Variants of a nanobody against a Bacteroidota response regulatory domain-containing protein

The target was a response regulatory domain-containing protein from Bacteroidota: MNKKILVLEKNRDILELINIVLTDEGYHVDLLSSEKEIFEHIRNFQPDAILLDVISPTEEGTALCKTIKAAEDFSHIPVIVLSTHPKPEIVKEICADEVVAKPFDISFLLSTIAHQLISA

The starting nanobody, numbered sequentially along its chain, was: EVQLLESGGGEVQPGGSLRLSCAASGFTVSTSYMSWYRQAPGKQREWVSTIGRSGPTFYAESVKGRFTISRDNAKNTLYLQMSSLRAEDTAVYYCAKLRDERGSGPIEDYFYWGQGTLVTVKP

Backbone model:
Amino acid sequence: MNKKILVLEKNRDILELINIVLTDEGYHVDLLSSEKEIFEHIRNFQPDAILLDVISPTEEGTALCKTIKAAEDFSHIPVIVLSTHPKPEIVKEICADEVVAKPFDISFLLSTIAHQLISA
Amino acid sequence: EVQLLESGGGEVQPGGSLRLSCAASGFTVSTSYMSWYRQAPGKQREWVSTIGRSGPTFYAESVKGRFTISRDNAKNTLYLQMSSLRAEDTAVYYCAKLRDERGSGPIEDYFYWGQGTLVTVKP
């Protein structure tokens, strides 16, 4: 069964790039360019993992990640954060199951996703 | 050294067809994410099409059904077959290879770029 990845990325060009790469790897992908309606998308799509964009190391960027992990119905879903934070381990300590630096290495992104899907 | 050399651009009537080529060196096309982008005068560079490493092809909505991306692995060459061309397709077309290493900033930094080939669709 092909794994399902929900992606939230506000930059539409990067979102499309991620879509292309994940689809080429055989994933089913649901794309969001804003956090509006994200919980409806999680519920309807039933993702096996969630990729969240954190444009900067702000409270706003981690609030969504914390909310997903706090929701009883969704807390089991691995959350991978795409971050420009100079010390990405801080984001991981706050809420994320794993962090991928932006701009990302495609190989590292893919291996991180695969690892989280196996570990979960 | 990654090099990308586009060719095949030119002037064409509306409804016409052109085939763009991108001769690649310094890497293998078949194991890379290869894309076409375009830039009309006064506009931002816009994604057109991508071919994935395993063969799937992806298209911007504005060109879907009219353009076909392909590659010839023996010639290490990327192609864009354009048909049913319209005035809004007038642009410089760029061949692009997704970097294996990280880029930074805007989408343009994620790719190696060719010099471009001009496509002009007469009004």

None of these binders was made or assayed, and all structures and binding effects are predictions.

The first candidate carried Y110→F in CDR3, and predicted binding was stronger. The tyrosine had rested against target I14, L17 and P103. Phenylalanine kept I14 and L17 but reached target F104 in place of P103, and binder R102 also came against F104. A ring without the hydroxyl may have settled more easily on this nonpolar patch. This candidate became the template, the design on which further mutations were made.

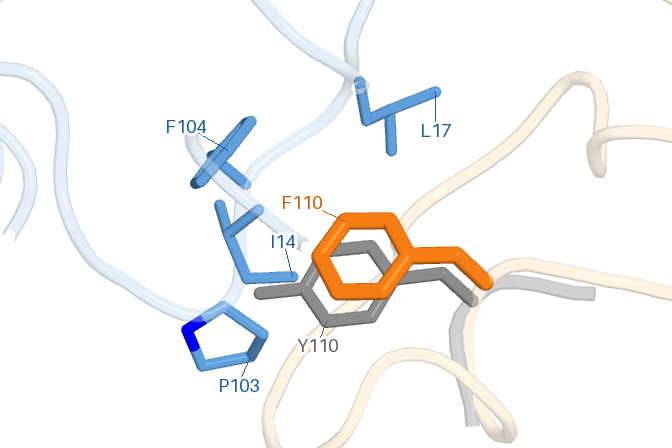
Y110→F beside target I14, L17, P103 and F104, with the old side chain gray, the new one orange and target residues blue. Each close-up shows one of several predicted models, with close polar atoms joined by dashes; the description keeps to bonds found in a majority of the models.

With Y33→N in CDR1, predicted binding was much weaker. The tyrosine had lain against target V21 and D24 and hydrogen bonded to D24. The asparagine variant could not be placed reliably on the target. Presumably the short amide replaced neither the ring's surface nor the reach of its hydroxyl.

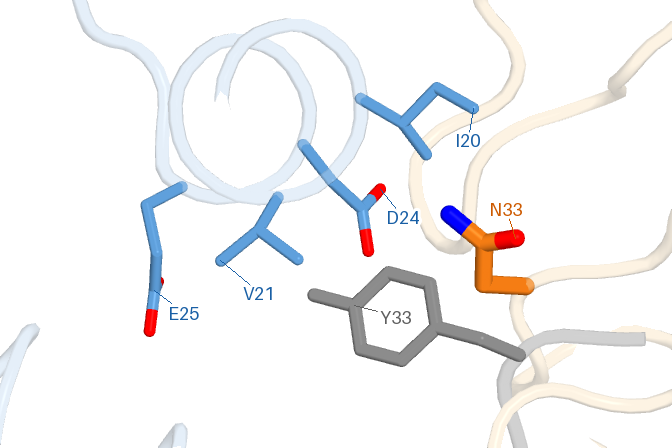
Y33→N with target I20, V21, D24 and E25.

I107→L, in CDR3, was predicted to be harmful. Isoleucine touched both D13 and L17 on a target helix, whereas leucine retained only D13. The two side chains are alike in size and hydrophobicity, so the different branching probably made for a poorer fit.

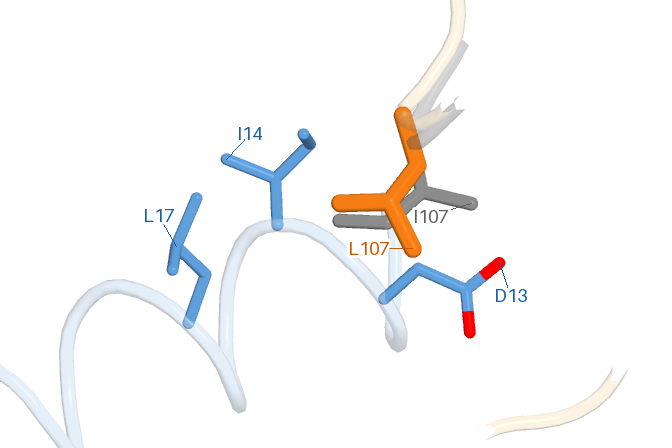
I107→L next to target D13, I14 and L17.

The CDR2 mutation G55→N reduced predicted binding. Glycine had only grazed target D24, and asparagine found no consistent partner, so the contacts offered little explanation. The loop may have needed a backbone conformation that glycine adopts more readily.

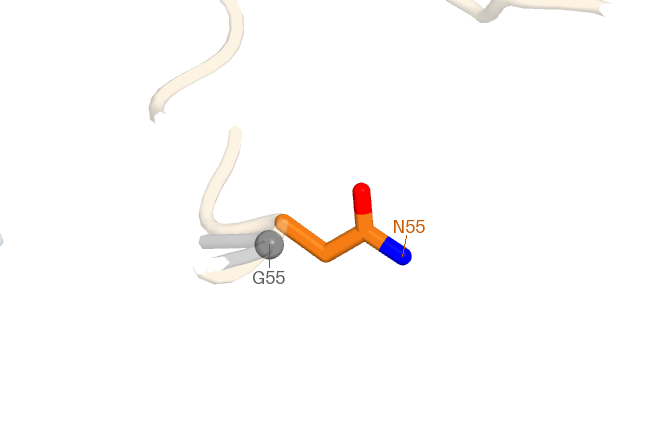
G55→N, with no target residue near enough to be shown.

For G52→Y, in the same loop, the predicted effect was strongly negative. This glycine sat just within reach of target D24, and with tyrosine there the model gave no dependable binding arrangement. The likely reading was that CDR2 ran too close to the helix to accommodate a ring.

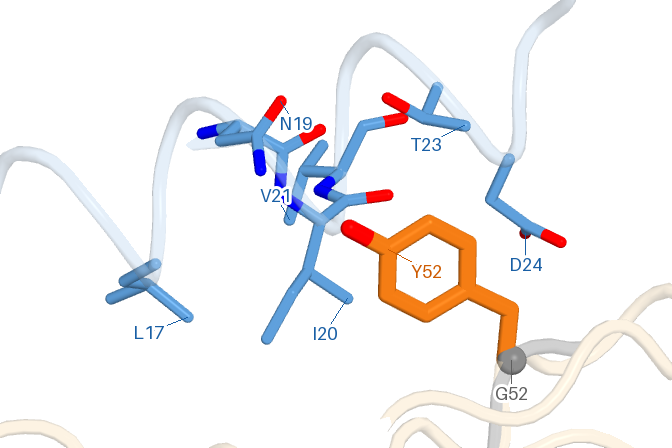
The G52→Y variant laid onto the template's pose, near target L17, I20, V21, T23 and D24.

R102→L in CDR3 made predicted binding much stronger. Arginine had leaned on target P103 and F104. Leucine nestled among target L17, F104 and I106, and its backbone hydrogen bonded to that of F104. Binder D100 formed a similar main-chain bond with target I106, binder E101 met target F104, and binder R53 gained a salt bridge to target D24. In exchange, binder G103 gave up its backbone bond to target F104, and binder S104 and W47 left target P103 and I20, respectively. A compact hydrophobic side chain apparently suited the patch between target helix and loop, letting CDR3 pair with the target backbone in a shifted register. The mutation joined F110 in the template.

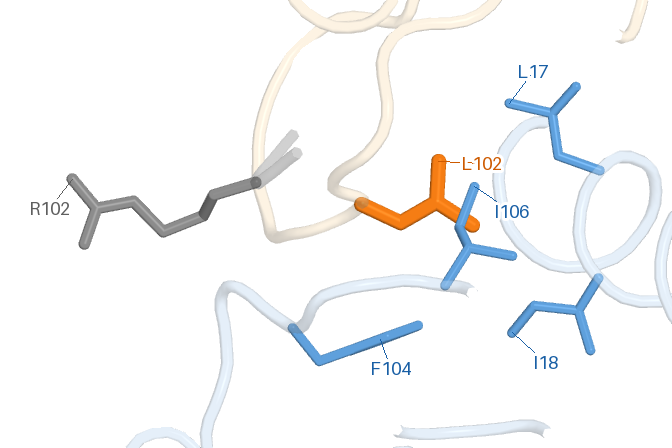
R102→L among target L17, I18, F104 and I106, with the old binder laid onto the new pose.

The modelled interface deteriorated sharply with Y33→L + F110→L. Binder Y33 had covered target I20, V21 and D24 and hydrogen bonded to D24, while leucine reached only I20. At binder position 110, contact moved from target I14 to L17. The earlier asparagine result made position 33 the natural suspect, although this pair could not apportion the loss.

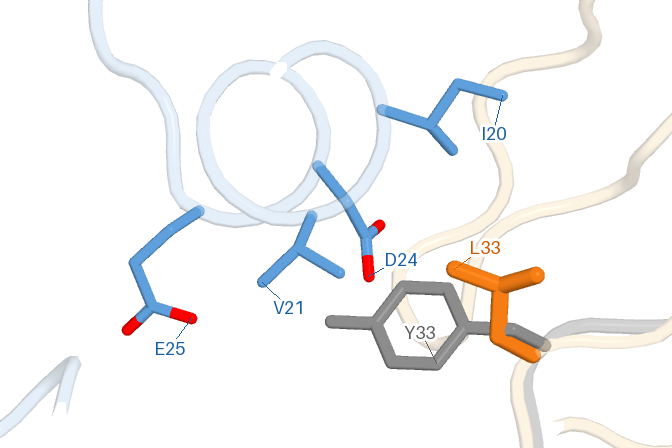
Y33→L facing target I20, V21, D24 and E25.

Next came F58→Y + L98→Q, for which predicted binding was greatly reduced. In CDR2, the tyrosine lay on target I20 and T23 just as phenylalanine had. In CDR3, glutamine only brushed target L17, V21 and I106, where leucine had been seated against L17 and I106. Binder R53 lost its salt bridge to target D24, and binder P56 its contact there. A polar amide on a hydrophobic surface was the more plausible cause, but neither mutation was tried alone.

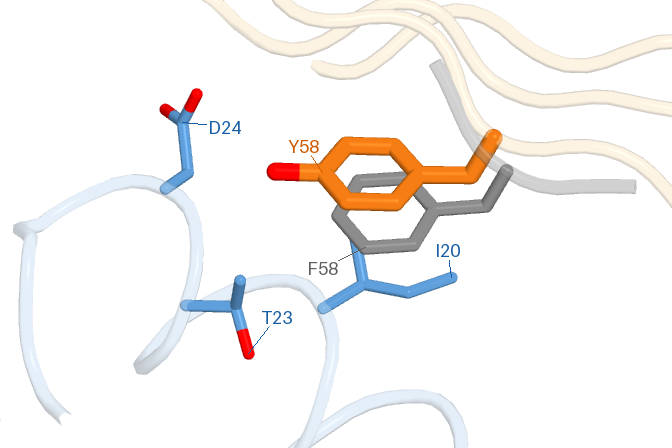
F58→Y alongside target I20, T23 and D24.

G103→M in CDR3 had a negative predicted effect. Glycine had skimmed target I14, K102 and P103. Methionine made fuller contact with P103, and binder F110 picked up target L17, but binder S104 lost its hydrogen bond to target K102. The added packing seemingly did not repay the loss of that bond or of glycine's flexibility.

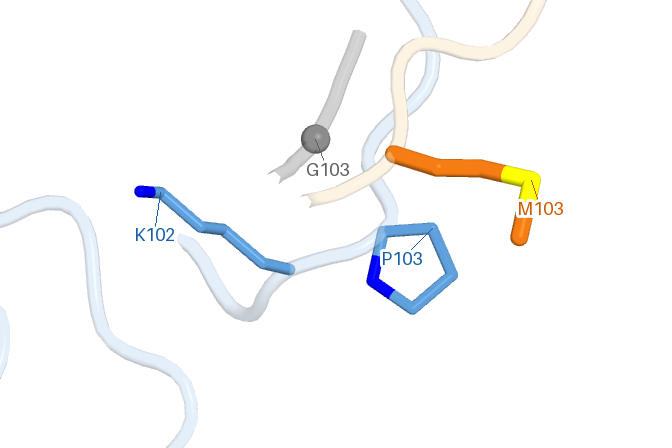
Binder G103→M near target K102 and P103.

The reversion F110→Y left predicted binding essentially unchanged. Phenylalanine had been touching target I14, while tyrosine held no stable contact, and binder E101 came away from target F104. The earlier advantage of phenylalanine may therefore have depended on how CDR3 sat when it still carried R102. The template kept F110.

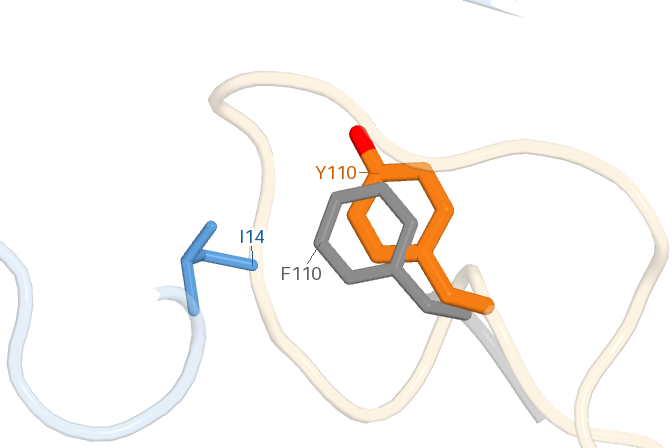
F110→Y shown with target I14.

Predicted binding was far weaker for S54→D + L102→G. Binder S54 had hydrogen bonded to target D24 through both side-chain and backbone atoms, and aspartate replaced that network with neighboring negative charges. Glycine at binder position 102 made only glancing contact with target F104 and I106, and the main-chain bonds to both disappeared. New packing by binder W47, S104 and F110 did not make up the difference. Either mutation could have been costly.

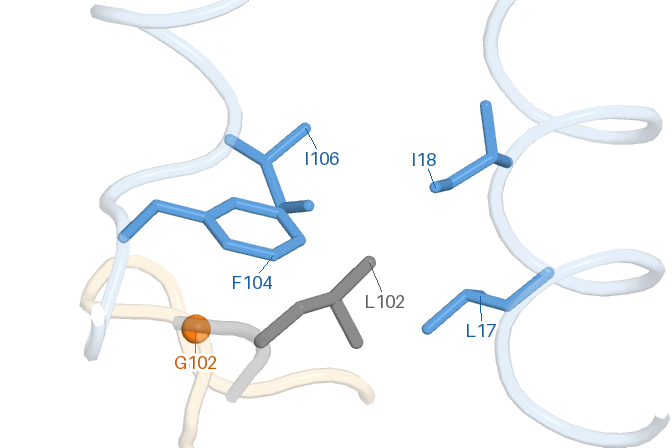
Binder L102→G amid target L17, I18, F104 and I106.

The pair L102→R + S104→G was predicted to be very harmful. Arginine hovered at the edge of target F104 and D105, away from the patch leucine had occupied, and glycine lost the serine's hydrogen bond to target K102. The backbone bond to target F104 passed back to binder G103, and binder D100 released target I106. This largely undid the rearrangement seen with R102→L, which pointed to the arginine, though the glycine may have contributed.

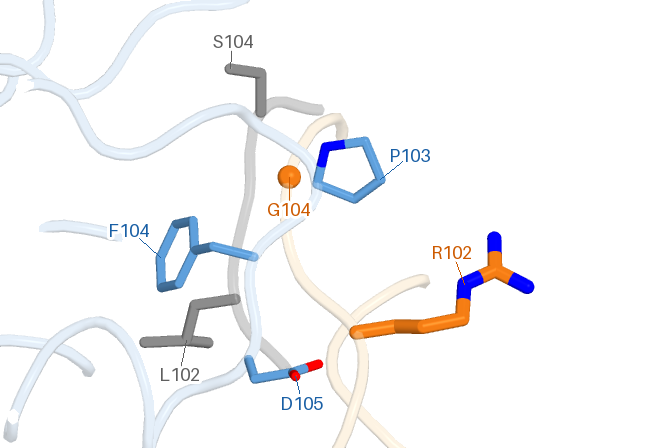
Binder L102→R + S104→G by target P103, F104 and D105, with the old binder laid onto the new pose.

On its own, L102→D had a strongly negative predicted effect. Aspartate still touched target F104 but lost L17 and I106, and it put a negative charge near target D105. The main-chain bonds to target F104 and I106 went too. Together with the arginine and glycine variants, this suggested that the backbone pairing relied on a hydrophobic anchor at binder position 102.

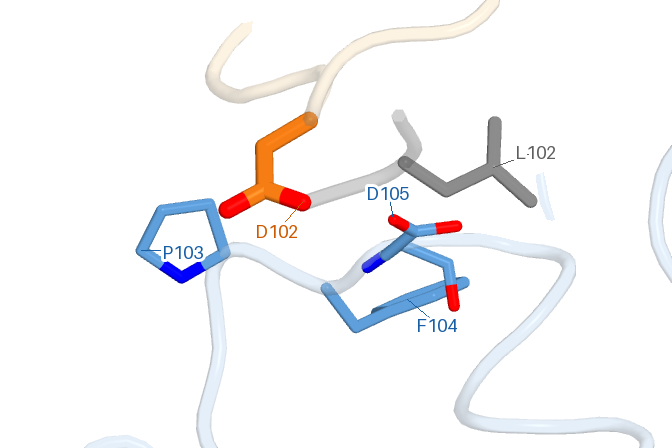
Binder L102→D by target P103, F104 and D105, with the old binder superimposed on the new pose.

With P56→L + E101→Y, the modelled interface improved. In CDR2, leucine lay against target T23, where proline had met D24. In CDR3, tyrosine lightly skirted target P103, F104, D105 and I106, where glutamate had rested on F104. Binder W47 regained target I20, while binder R53 lost its salt bridges to target D24 and E25, and binder S54 its bond to the D24 backbone. These contacts did not readily explain the gain. Removing an acid near target D105 may have helped, but neither mutation could be credited separately. Both were carried into the template.

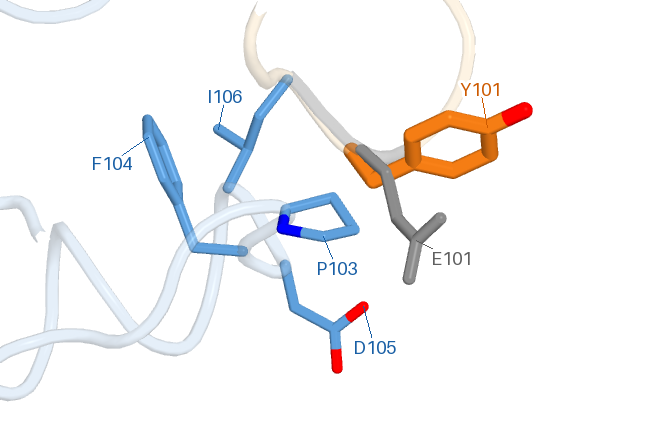
E101→Y beside target P103, F104, D105 and I106.

G52→H in CDR2 greatly reduced predicted binding. Unlike glycine, which scarcely met target D24, histidine pressed on I20 and D24 and hydrogen bonded to the latter. Binder R53 recovered its salt bridges but lost its backbone bond to D24, and binder W47 and L56 came off target I20 and T23, respectively. As with tyrosine, bulk here probably displaced the loop, and the new contacts were a poor trade for a close fit.

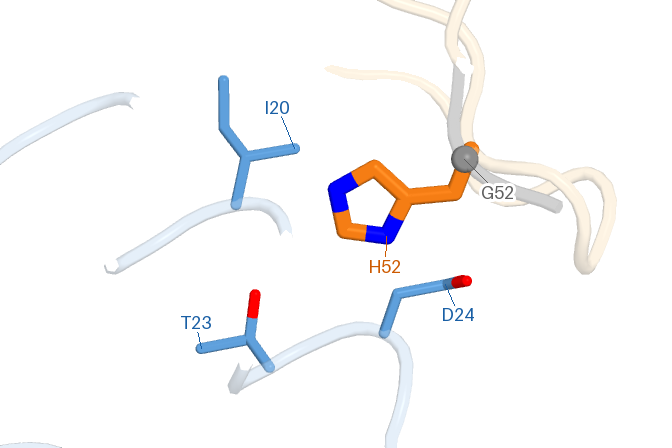
G52→H opposite target I20, T23 and D24.

In CDR3, I107→K was predicted to be harmless, with no clear gain. Lysine kept the contact with target D13, lost L17 and bonded to D13 through its backbone, without forming a salt bridge. Binder G105 added a backbone bond to target N11, while binder W47 left target I20. The new bonds may have offset the loss of L17 in a way that leucine, on an earlier template, had not. I107 was retained.

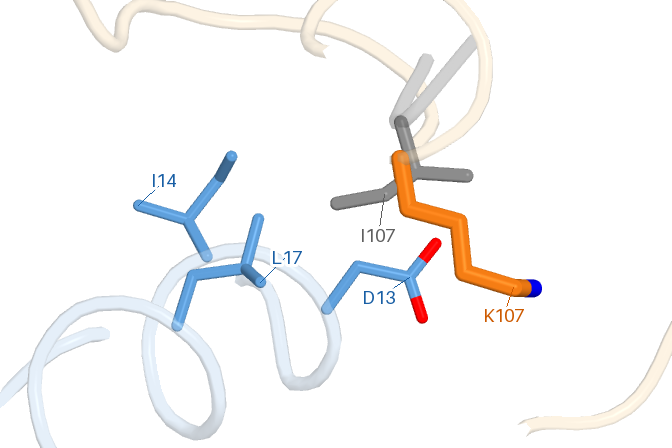
I107→K next to target D13, I14 and L17.

Predicted binding was about the same after L56→K in CDR2. Leucine's packing against target T23 gave way to a hydrogen bond from lysine to that residue's backbone, apparently an even exchange. The template kept L56.

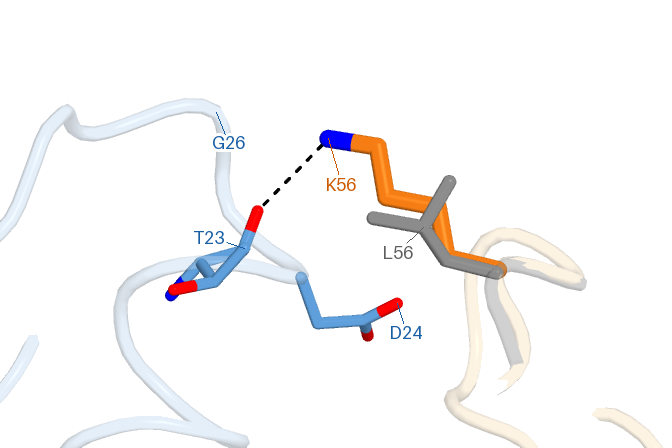
L56→K near target T23, D24 and G26.

The best design overall carried P56→L + E101→Y + R102→L + Y110→F. Its interface was modelled with confidence, and its predicted binding was much stronger than that of the start. Its sequence was: EVQLLESGGGEVQPGGSLRLSCAASGFTVSTSYMSWYRQAPGKQREWVSTIGRSGLTFYAESVKGRFTISRDNAKNTLYLQMSSLRAEDTAVYYCAKLRDYLGSGPIEDFFYWGQGTLVTVKP

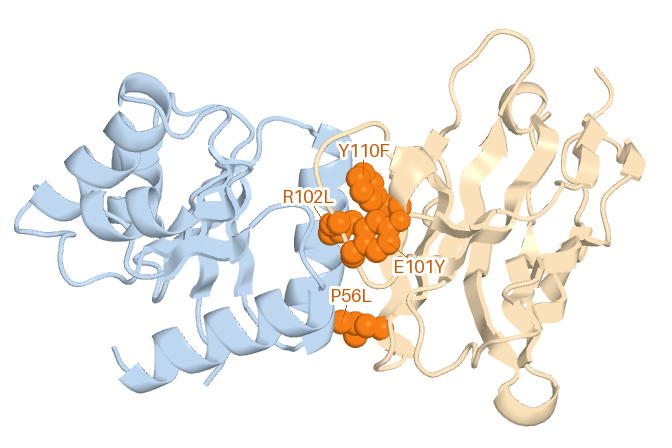
The whole final complex, with the target pale blue, the binder pale orange and side chains that differ from the start as orange spheres.

Above all, the predictions favored a binder that covered the hydrophobic patch of target L17, F104 and I106. Leucine at binder position 102 was the clearest requirement, accompanied by main-chain bonds from binder L102 and D100 to target F104 and I106. Binder L98 lay on the same patch, and binder I107, F110 and F111 extended the coverage along target D13, I14 and L17. Either charge tried at position 102 was strongly disfavored, as were the pairs that included glycine there or glutamine at position 98.

Farther along the target helix, the models favored a close approach to I20, V21, T23 and D24. That meant tyrosine at binder position 33, packing from binder W47, T50 and F58, and hydrogen bonds to target D24 from binder S54 and the R53 backbone. They argued for keeping the binder's glycines at 52, 55 and 103, especially against a ring at 52, and for caution in adding acids near target D24 or D105. Binder positions 56 and 107 accepted lysine, although leucine at 107 was predicted to be harmful, and position 110 took phenylalanine or tyrosine once L102 was present. Salt bridges from binder R53 did not track predicted binding, which seemed to depend more on hydrophobic fit and on the seating of the loop backbones.